Scientist: The target is an ATP-cone domain-containing protein from a Candidatus Diapherotrites archaeon, possibly just one domain of it: MTHTLHIVKRKGHKEPFDEKKAYGSVYWACASAHVHKGECERIAAKAVKALNDFIQDKKEVDSGDLFDFLGRELEKHHKDAAYMFRSHRDLS

The starting design is an 85-residue minibinder: SDEVQDELAARVKKIKDPKDRKYLAKALKLAKLLIKYARQGLDEERVKHLKEFAAILRKRAAKEKDPKVKQILLDMAEALEKEIQ

Co-folded model of the target and the binder:
């Protein structure tokens, strides 16, 4: 039923793609910039939809490429949130 | 005030190692954004974000051997933590 896409992490380890994590990360970044709840939901849903279209014909995706894609999608909606999204990953 | 942030920016620009300078510049910009939004309204989520990033900076500082880089990281963490008080 569900096709399981795997994310290739920085150390080569693989884990299943988790759409809820992607949604939550975008939502978190928007909320951090005081974006209203309804708009956070809208932006996160649109970003995940675009991500699903991006990955739908792939078996594996590098986690860096996934984060880069989400960051670019978020930037279309809110530059500060996109920076917070990208930099939190890079600095952790 | 913004004086602390400006002073930190000047110190970051003087760091010679480009990898360290890039990390610190990115960290400072994130810290400034977190502080900006905390000042617009402090709530449980803002407090959590400030604490989390301060902890990241302090963890990175603990491993840092260059005393200038280390002190900048610690000063950034302190600036974040003061917004909670």
């Amino acid at each position: 039923m569900t096709h399981t896409l795997h994310i290739v992490k920085r150390k080569g380890h693989k884990e299943p793609f988790d759409e809820k994590k992607a949604y939550g990360s975008v939502y978190w970044a928007c909320a951090s910039a005081h974006v209203h709840k309804g708009e956070c939901e809208r932006i996160a849903a649109k970003a995940v939809k675009a991500l699903n279209d991006f990955i739908q014909d792939k078996k594996e995706v590098d986690s860096g490429d996934l984060f880069d894609f989400l960051g670019r999608e978020l930037e279309k909606h809110h530059k500060d949130a996109a920076y917070m999204f990208r930099s939190h990953r890079d600095l952790s | 005030s913004d004086e602390v942030q400006d002073e930190l920016a000047a110190r970051v620009k003087k760091i010679k190692d480009p990898k360290d300078r890039k990390y610190l510049a990115k960290a400072l910009k994130l810290a400034k954004l977190l502080i900006k939004y905390a000042r617009q309204g402090l709530d449980e989520e803002r407090v959590k974000h400030l604490k989390e990033f301060a902890a990241i900076l302090r963890k990175r500082a603990a491993k840092e051997k260059d005393p200038k880089v280390k002190q900048i990281l610690l000063d950034m963490a302190e600036a974040l933590e003061k917004e909670i008080q």

Where do they meet?

Colleague: At a mostly helical site. The binder's second helix runs along the target's D80, Y83, M84, S87, D90 and L91, and its third helix reaches the target's W28, A31 and S32. The loop between those binder helices passes the target's H34. All structures and outcomes here are model predictions, untested by experiment.

Scientist: With the starting design as the reference, what does L30M do in the second helix?

Colleague: It is predicted to be tolerated, with the rank about unchanged. The binder's leucine rests against the target's M84, S87 and L91. The longer, more flexible methionine keeps those neighbors and reaches the target's H88, but that brings no evident benefit. The reference stays.

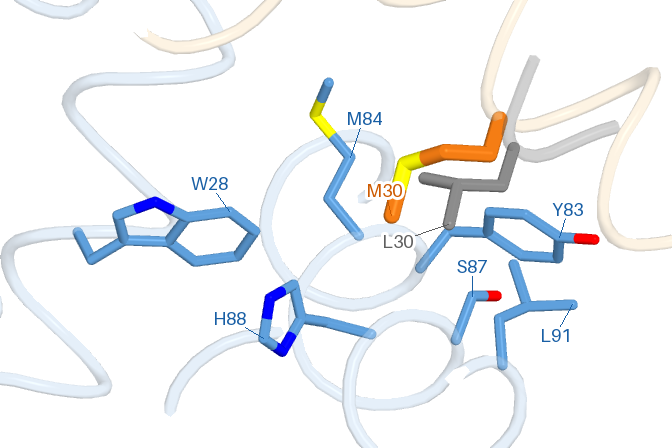
L30M, with the old side chain gray, the new one orange, and target residues including M84, S87, H88 and L91 blue. Only one of the repeated predictions is pictured each time, with dashes for its possible hydrogen bonds; a bond that most other predictions lack is treated as absent in the text.

Scientist: What about Y23I/L33Y, in the same helix?

Colleague: That mutant ranks far worse and is dropped. In the reference, Y23 touches the target's L91 and hydrogen-bonds to its backbone, while L33 nestles against the target's D80, Y83 and M84. Isoleucine cannot make that bond, and tyrosine may crowd the space leucine fills. The mutant has no reliable placement on the target, and the blame cannot be divided.

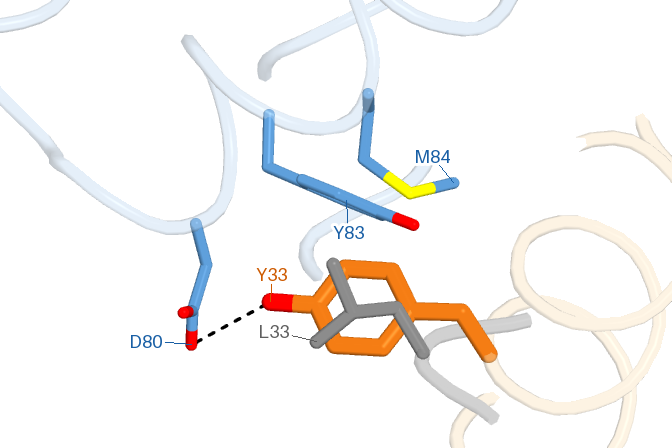
L33Y beside the target's D80, Y83 and M84.

Scientist: And L30H?

Colleague: It ranks better and becomes the reference. Histidine keeps the contacts with the target's M84 and L91, reaches its H88, and hydrogen-bonds to its S87. A ring with polar nitrogens plausibly suits a patch that mixes greasy side chains with a hydroxyl. Elsewhere, the binder's E52 gains a hydrogen bond to the target's W28.

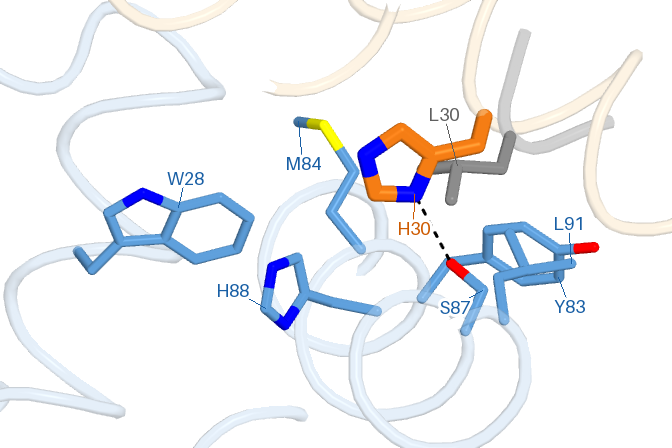
L30H among the target's M84, S87, H88 and L91.

Scientist: How does A27L/L33V compare with that?

Colleague: The pair is predicted to be severely damaging, so it is set aside. The binder's small A27 lies against the target's L91, where leucine adds bulk. Valine at 33 has less reach toward the target's Y83 and M84 and favors helices less. Either could matter, but no trustworthy arrangement of the complex emerges to show how.

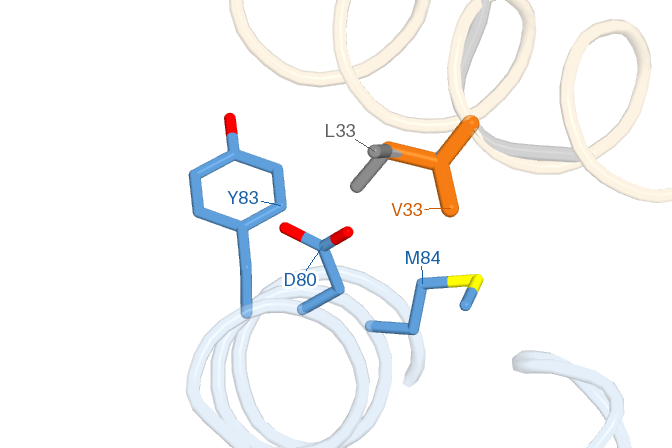
L33V near the target's D80, Y83 and M84, with the mutant laid onto the earlier design's pose.

Scientist: What happens with G41D/E44P, in the loop and early third helix?

Colleague: The rank stays about level, and the reference stands. G41 only grazes the target's H34, whereas aspartate lies against it and forms a backbone hydrogen bond. Position 44 makes no lasting target contact as either residue. The binder's E52 loses its bond to the target's W28, so gains and losses may cancel.

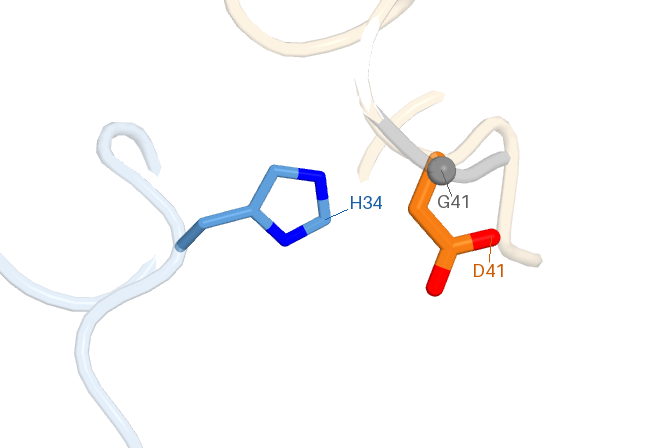
G41D next to the target's H34.

Scientist: And G41Y on its own?

Colleague: It is predicted to be tolerated, without displacing the reference. Tyrosine also leans on the target's H34 and makes the backbone hydrogen bond. The loop evidently has room for a ring, but extra contact alone does not lift the rank.

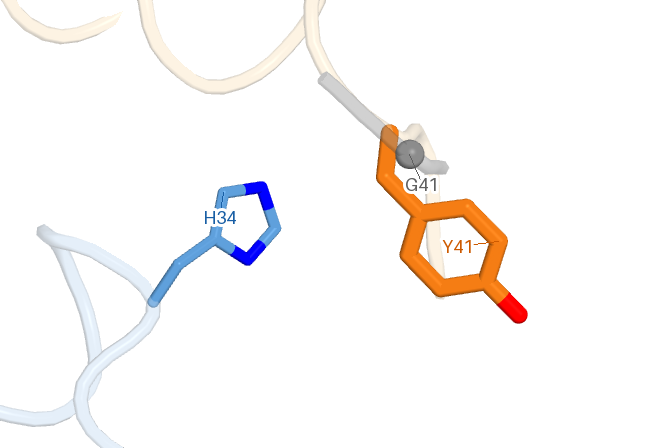
G41Y next to the target's H34.

Scientist: What does E45T/R46M do in the third helix?

Colleague: This pair is predicted to be advantageous and makes the new reference, alongside H30. E45 touches the target's A31, and threonine adds its W28. R46 hydrogen-bonds to the target's H34 and A31 backbone; methionine gives up both and settles against its S32. The binder's H49 and E52 also lose their bonds to the target's W28. Uncharged side chains may be easier to bury here, offsetting those losses, though neither change can be credited separately.

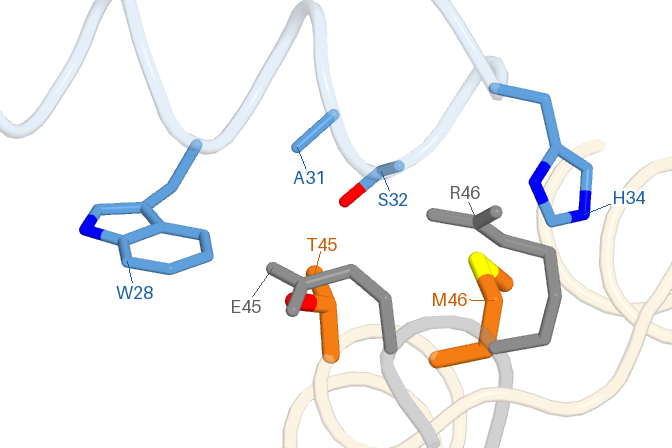
E45T/R46M with the target's W28, A31, S32 and H34.

Scientist: Back in the second helix, what about L33H?

Colleague: It ranks far worse, and L33 stays. The leucine's contacts with the target's D80, Y83 and M84 give way to a complex too uncertain to interpret. A flat, polar ring is probably a poor substitute for a greasy, branched side chain against the tyrosine and methionine.

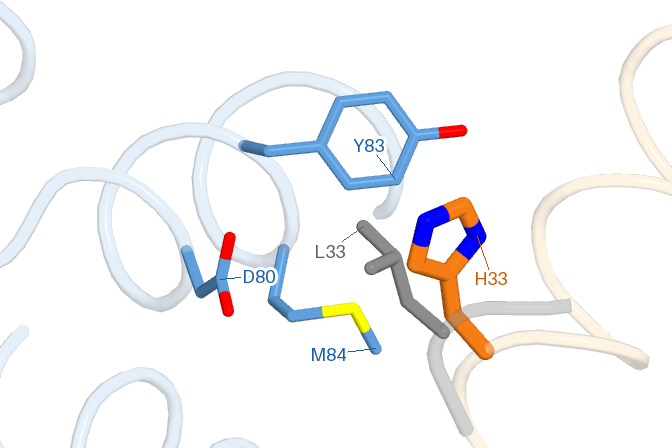
L33H beside the target's D80, Y83 and M84.

Scientist: What comes of A27V?

Colleague: The change is predicted to be very damaging and is not kept. Valine still touches the target's L91, as alanine does. However, the binder's Y23 loses its bond to that residue's backbone, and its K26 loses contact with the target's S87. I infer a tight fit, where even a little extra bulk disturbs the neighbors.

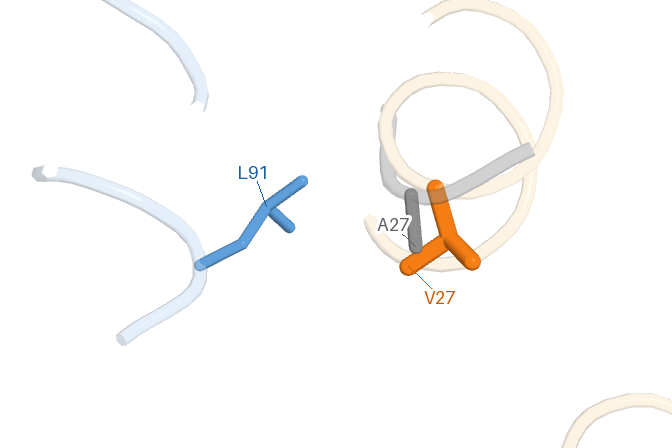
A27V against the target's L91.

Scientist: And H30S?

Colleague: That ranks worse, so histidine remains. Serine preserves the hydrogen bond to the target's S87 but loses the ring's contacts with the target's M84, H88 and L91. The binder's I56 now touches that L91, apparently without compensating. The bond alone seems insufficient: this position also needs to fill space.

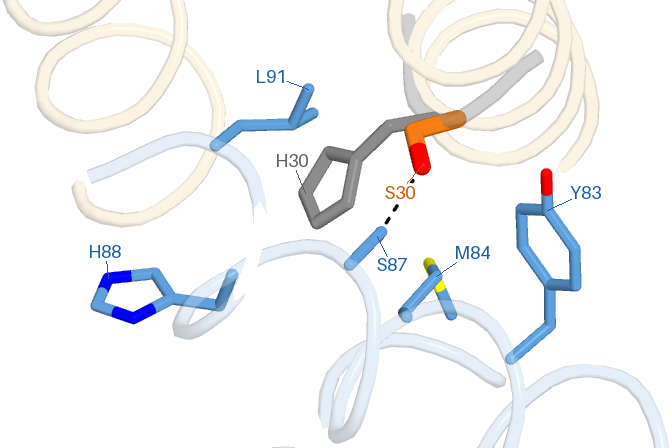
H30S among the target's M84, S87, H88 and L91.

Scientist: How does L33K fare?

Colleague: Far worse in rank, and it is discarded. Lysine still meets the target's Y83 and M84 but loses D80, despite their opposite charges. The binder's K36 also loses its salt bridge to that aspartate, while its K26 and A27 lose contact with the target's S87 and L91, respectively. A charge in this greasy spot may unsettle much of the helix.

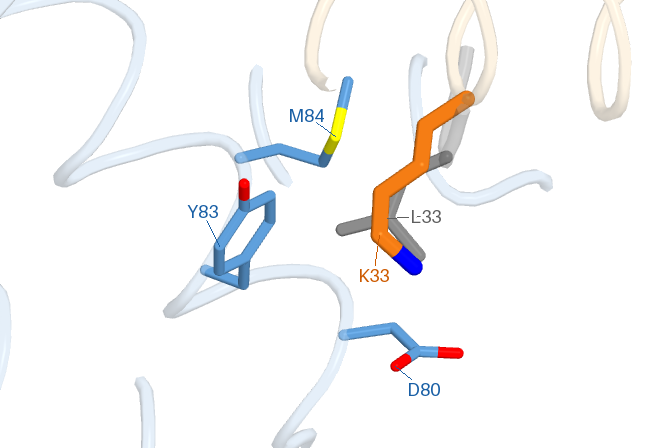
L33K beside the target's D80, Y83 and M84.

Scientist: What about H30L/G41Y?

Colleague: Together they are predicted to be damaging, and the reference holds. Leucine gives up the bond to the target's S87 and the contact with its H88, while tyrosine adds contact with its H34. The binder's H49 regains a bond to the target's W28, and T45 loses touch with it. Since G41Y alone is neutral in the previous reference, and histidine outranks leucine earlier, H30L is the likelier cause.

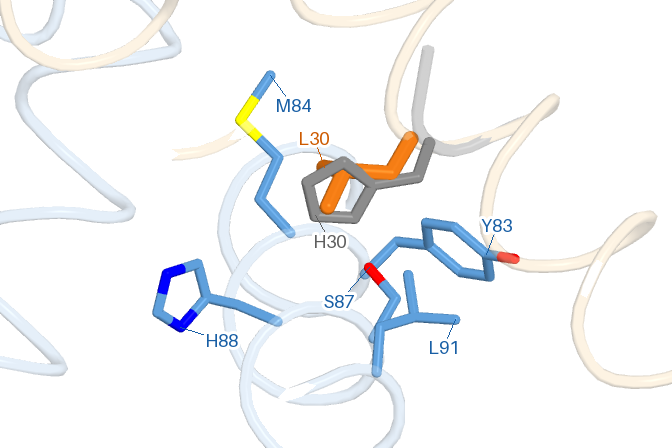
H30L among the target's M84, S87, H88 and L91.

Scientist: And H30R?

Colleague: It is predicted to be tolerated, but no more, so H30 stays. Arginine keeps the target's M84 and L91 and stretches to its W28, giving up S87 and H88. The binder's K26 and A27 lose contact with the target's L91, while K26 gains a backbone bond to the target's Y83. A long side chain can apparently make up for the missing serine bond.

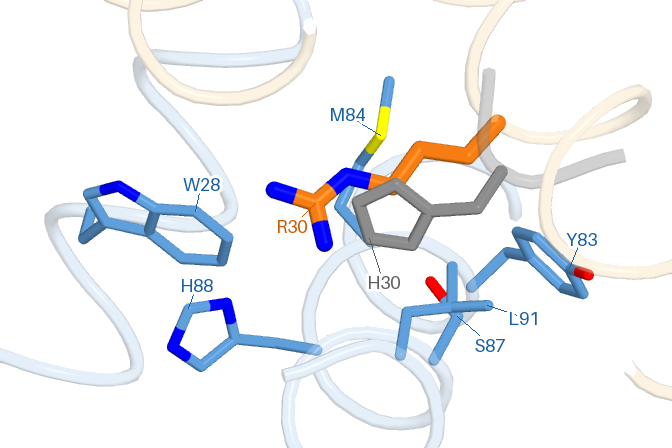
H30R with the target's W28, M84, S87, H88 and L91.

Scientist: What does K36E/F53N do, with a change in each of those helices?

Colleague: The mutant ranks far worse and goes no further. The binder's K36 forms a salt bridge with the target's D80; glutamate brings a like charge and makes no stable contact. F53 covers the target's L91, whereas the small, polar asparagine only brushes its H88. Both losses are plausible causes, and this pair cannot separate them.

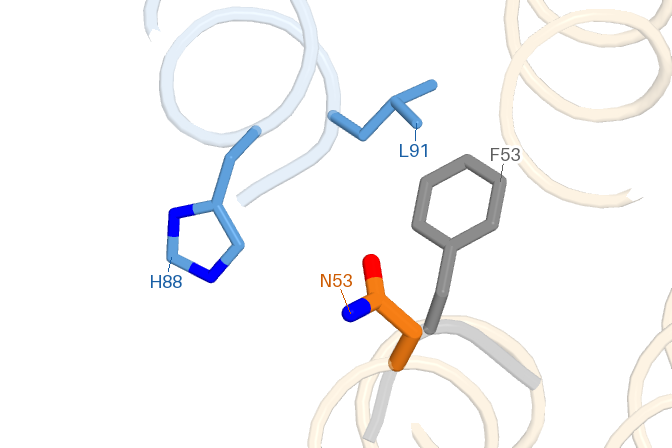
F53N near the target's H88 and L91.

Scientist: What about Y23F, which removes just a hydroxyl?

Colleague: It ranks about the same, leaving the reference in place. The ring still rests on the target's L91, without the bond to its backbone. Farther off, the binder's L34 and H49 gain contacts with the target's S32 and A31, while G41 and T45 lose theirs with H34 and W28. The hydroxyl seems dispensable.

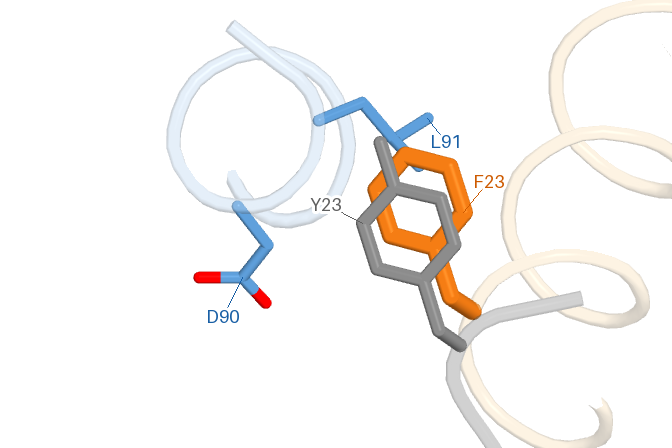
Y23F beside the target's D90 and L91.

Scientist: And Y23L/H30M?

Colleague: Those are predicted to be tolerated together, and are not carried forward. Leucine keeps contact with the target's L91 but not the hydrogen bond. Methionine lies against the target's W28, M84 and S87, losing H88, L91 and the serine bond. New hydrogen bonds, from the binder's E52 to the target's W28 and from its R60 to the target's L91 backbone, may compensate.

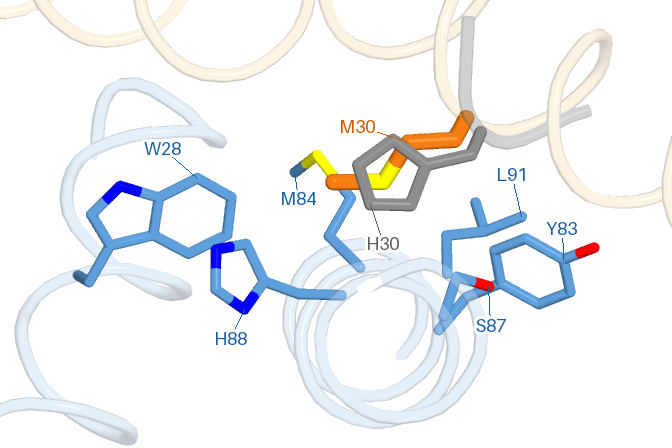
H30M with the target's W28, M84, S87, H88 and L91.

Scientist: What does G41D do alone, on the present reference?

Colleague: It ranks better and takes over as the reference. Glycine's backbone bond to the target's H34 gives way to contact from the aspartate, whose negative charge may suit a histidine. The binder's L34 gains the target's S32. Its H49 switches its hydrogen bond from the target's S32 to W28 and touches A31, while T45 loses the tryptophan. The neutral G41D/E44P mutant has both a proline and an earlier background, so either could explain the difference.

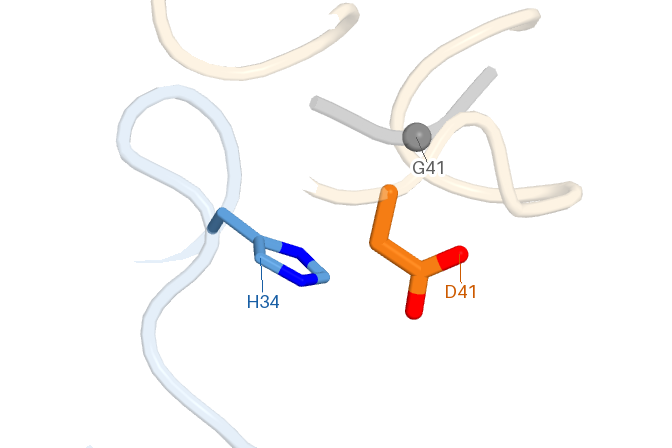
G41D next to the target's H34.

Scientist: How about A27M?

Colleague: It is predicted to be severely damaging, and alanine stays. Where A27 fits against the target's L91, methionine leaves the binder with no dependable position. As with valine, there is probably too little room, even for a flexible side chain.

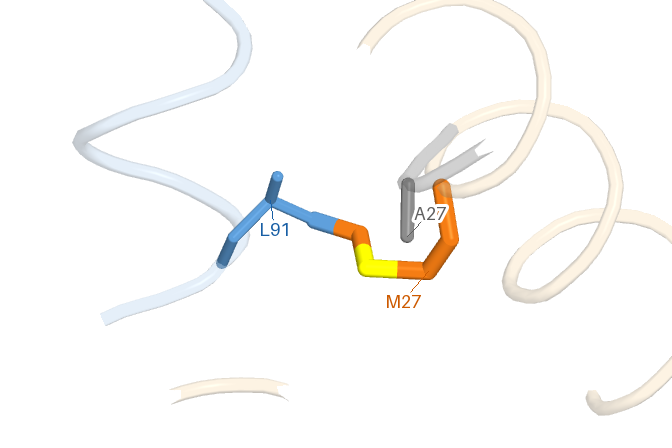
A27M against the target's L91.

Scientist: Which design is best overall?

Colleague: The one carrying L30H/G41D/E45T/R46M, which ranks far better than the start and has a confidently predicted interface: SDEVQDELAARVKKIKDPKDRKYLAKALKHAKLLIKYARQDLDETMVKHLKEFAAILRKRAAKEKDPKVKQILLDMAEALEKEIQ

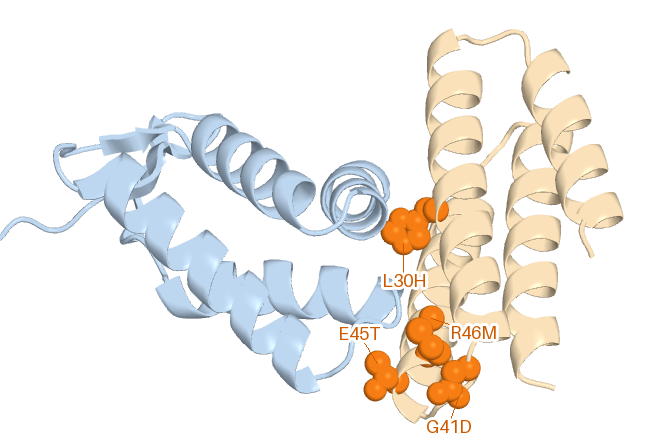
The final complex, with the target pale blue, the binder pale orange, and side chains that differ from the start as orange spheres.

Scientist: So what does this target want from a binder?

Colleague: The predictions favor a close-fitting second helix, with a small alanine at 27 against the target's L91 and a hydrophobic leucine at 33 against its Y83 and M84. Position 30 needs some size: histidine fills the space and bonds to the target's S87, and arginine does about as well. At 23, contact with the target's L91 seems to matter more than a hydroxyl.

They also favor keeping K36 opposite the target's D80 and F53 over its L91, though those are only changed together. The binder's K26, Y37 and H49 engage the target's D90, D80 and W28, respectively, but are never varied. Near the target's S32 and H34, the preference is for D41 with the uncharged T45/M46 pair. Avoid extra bulk at 27, polar or charged residues at 33, and shrinking 30 to serine.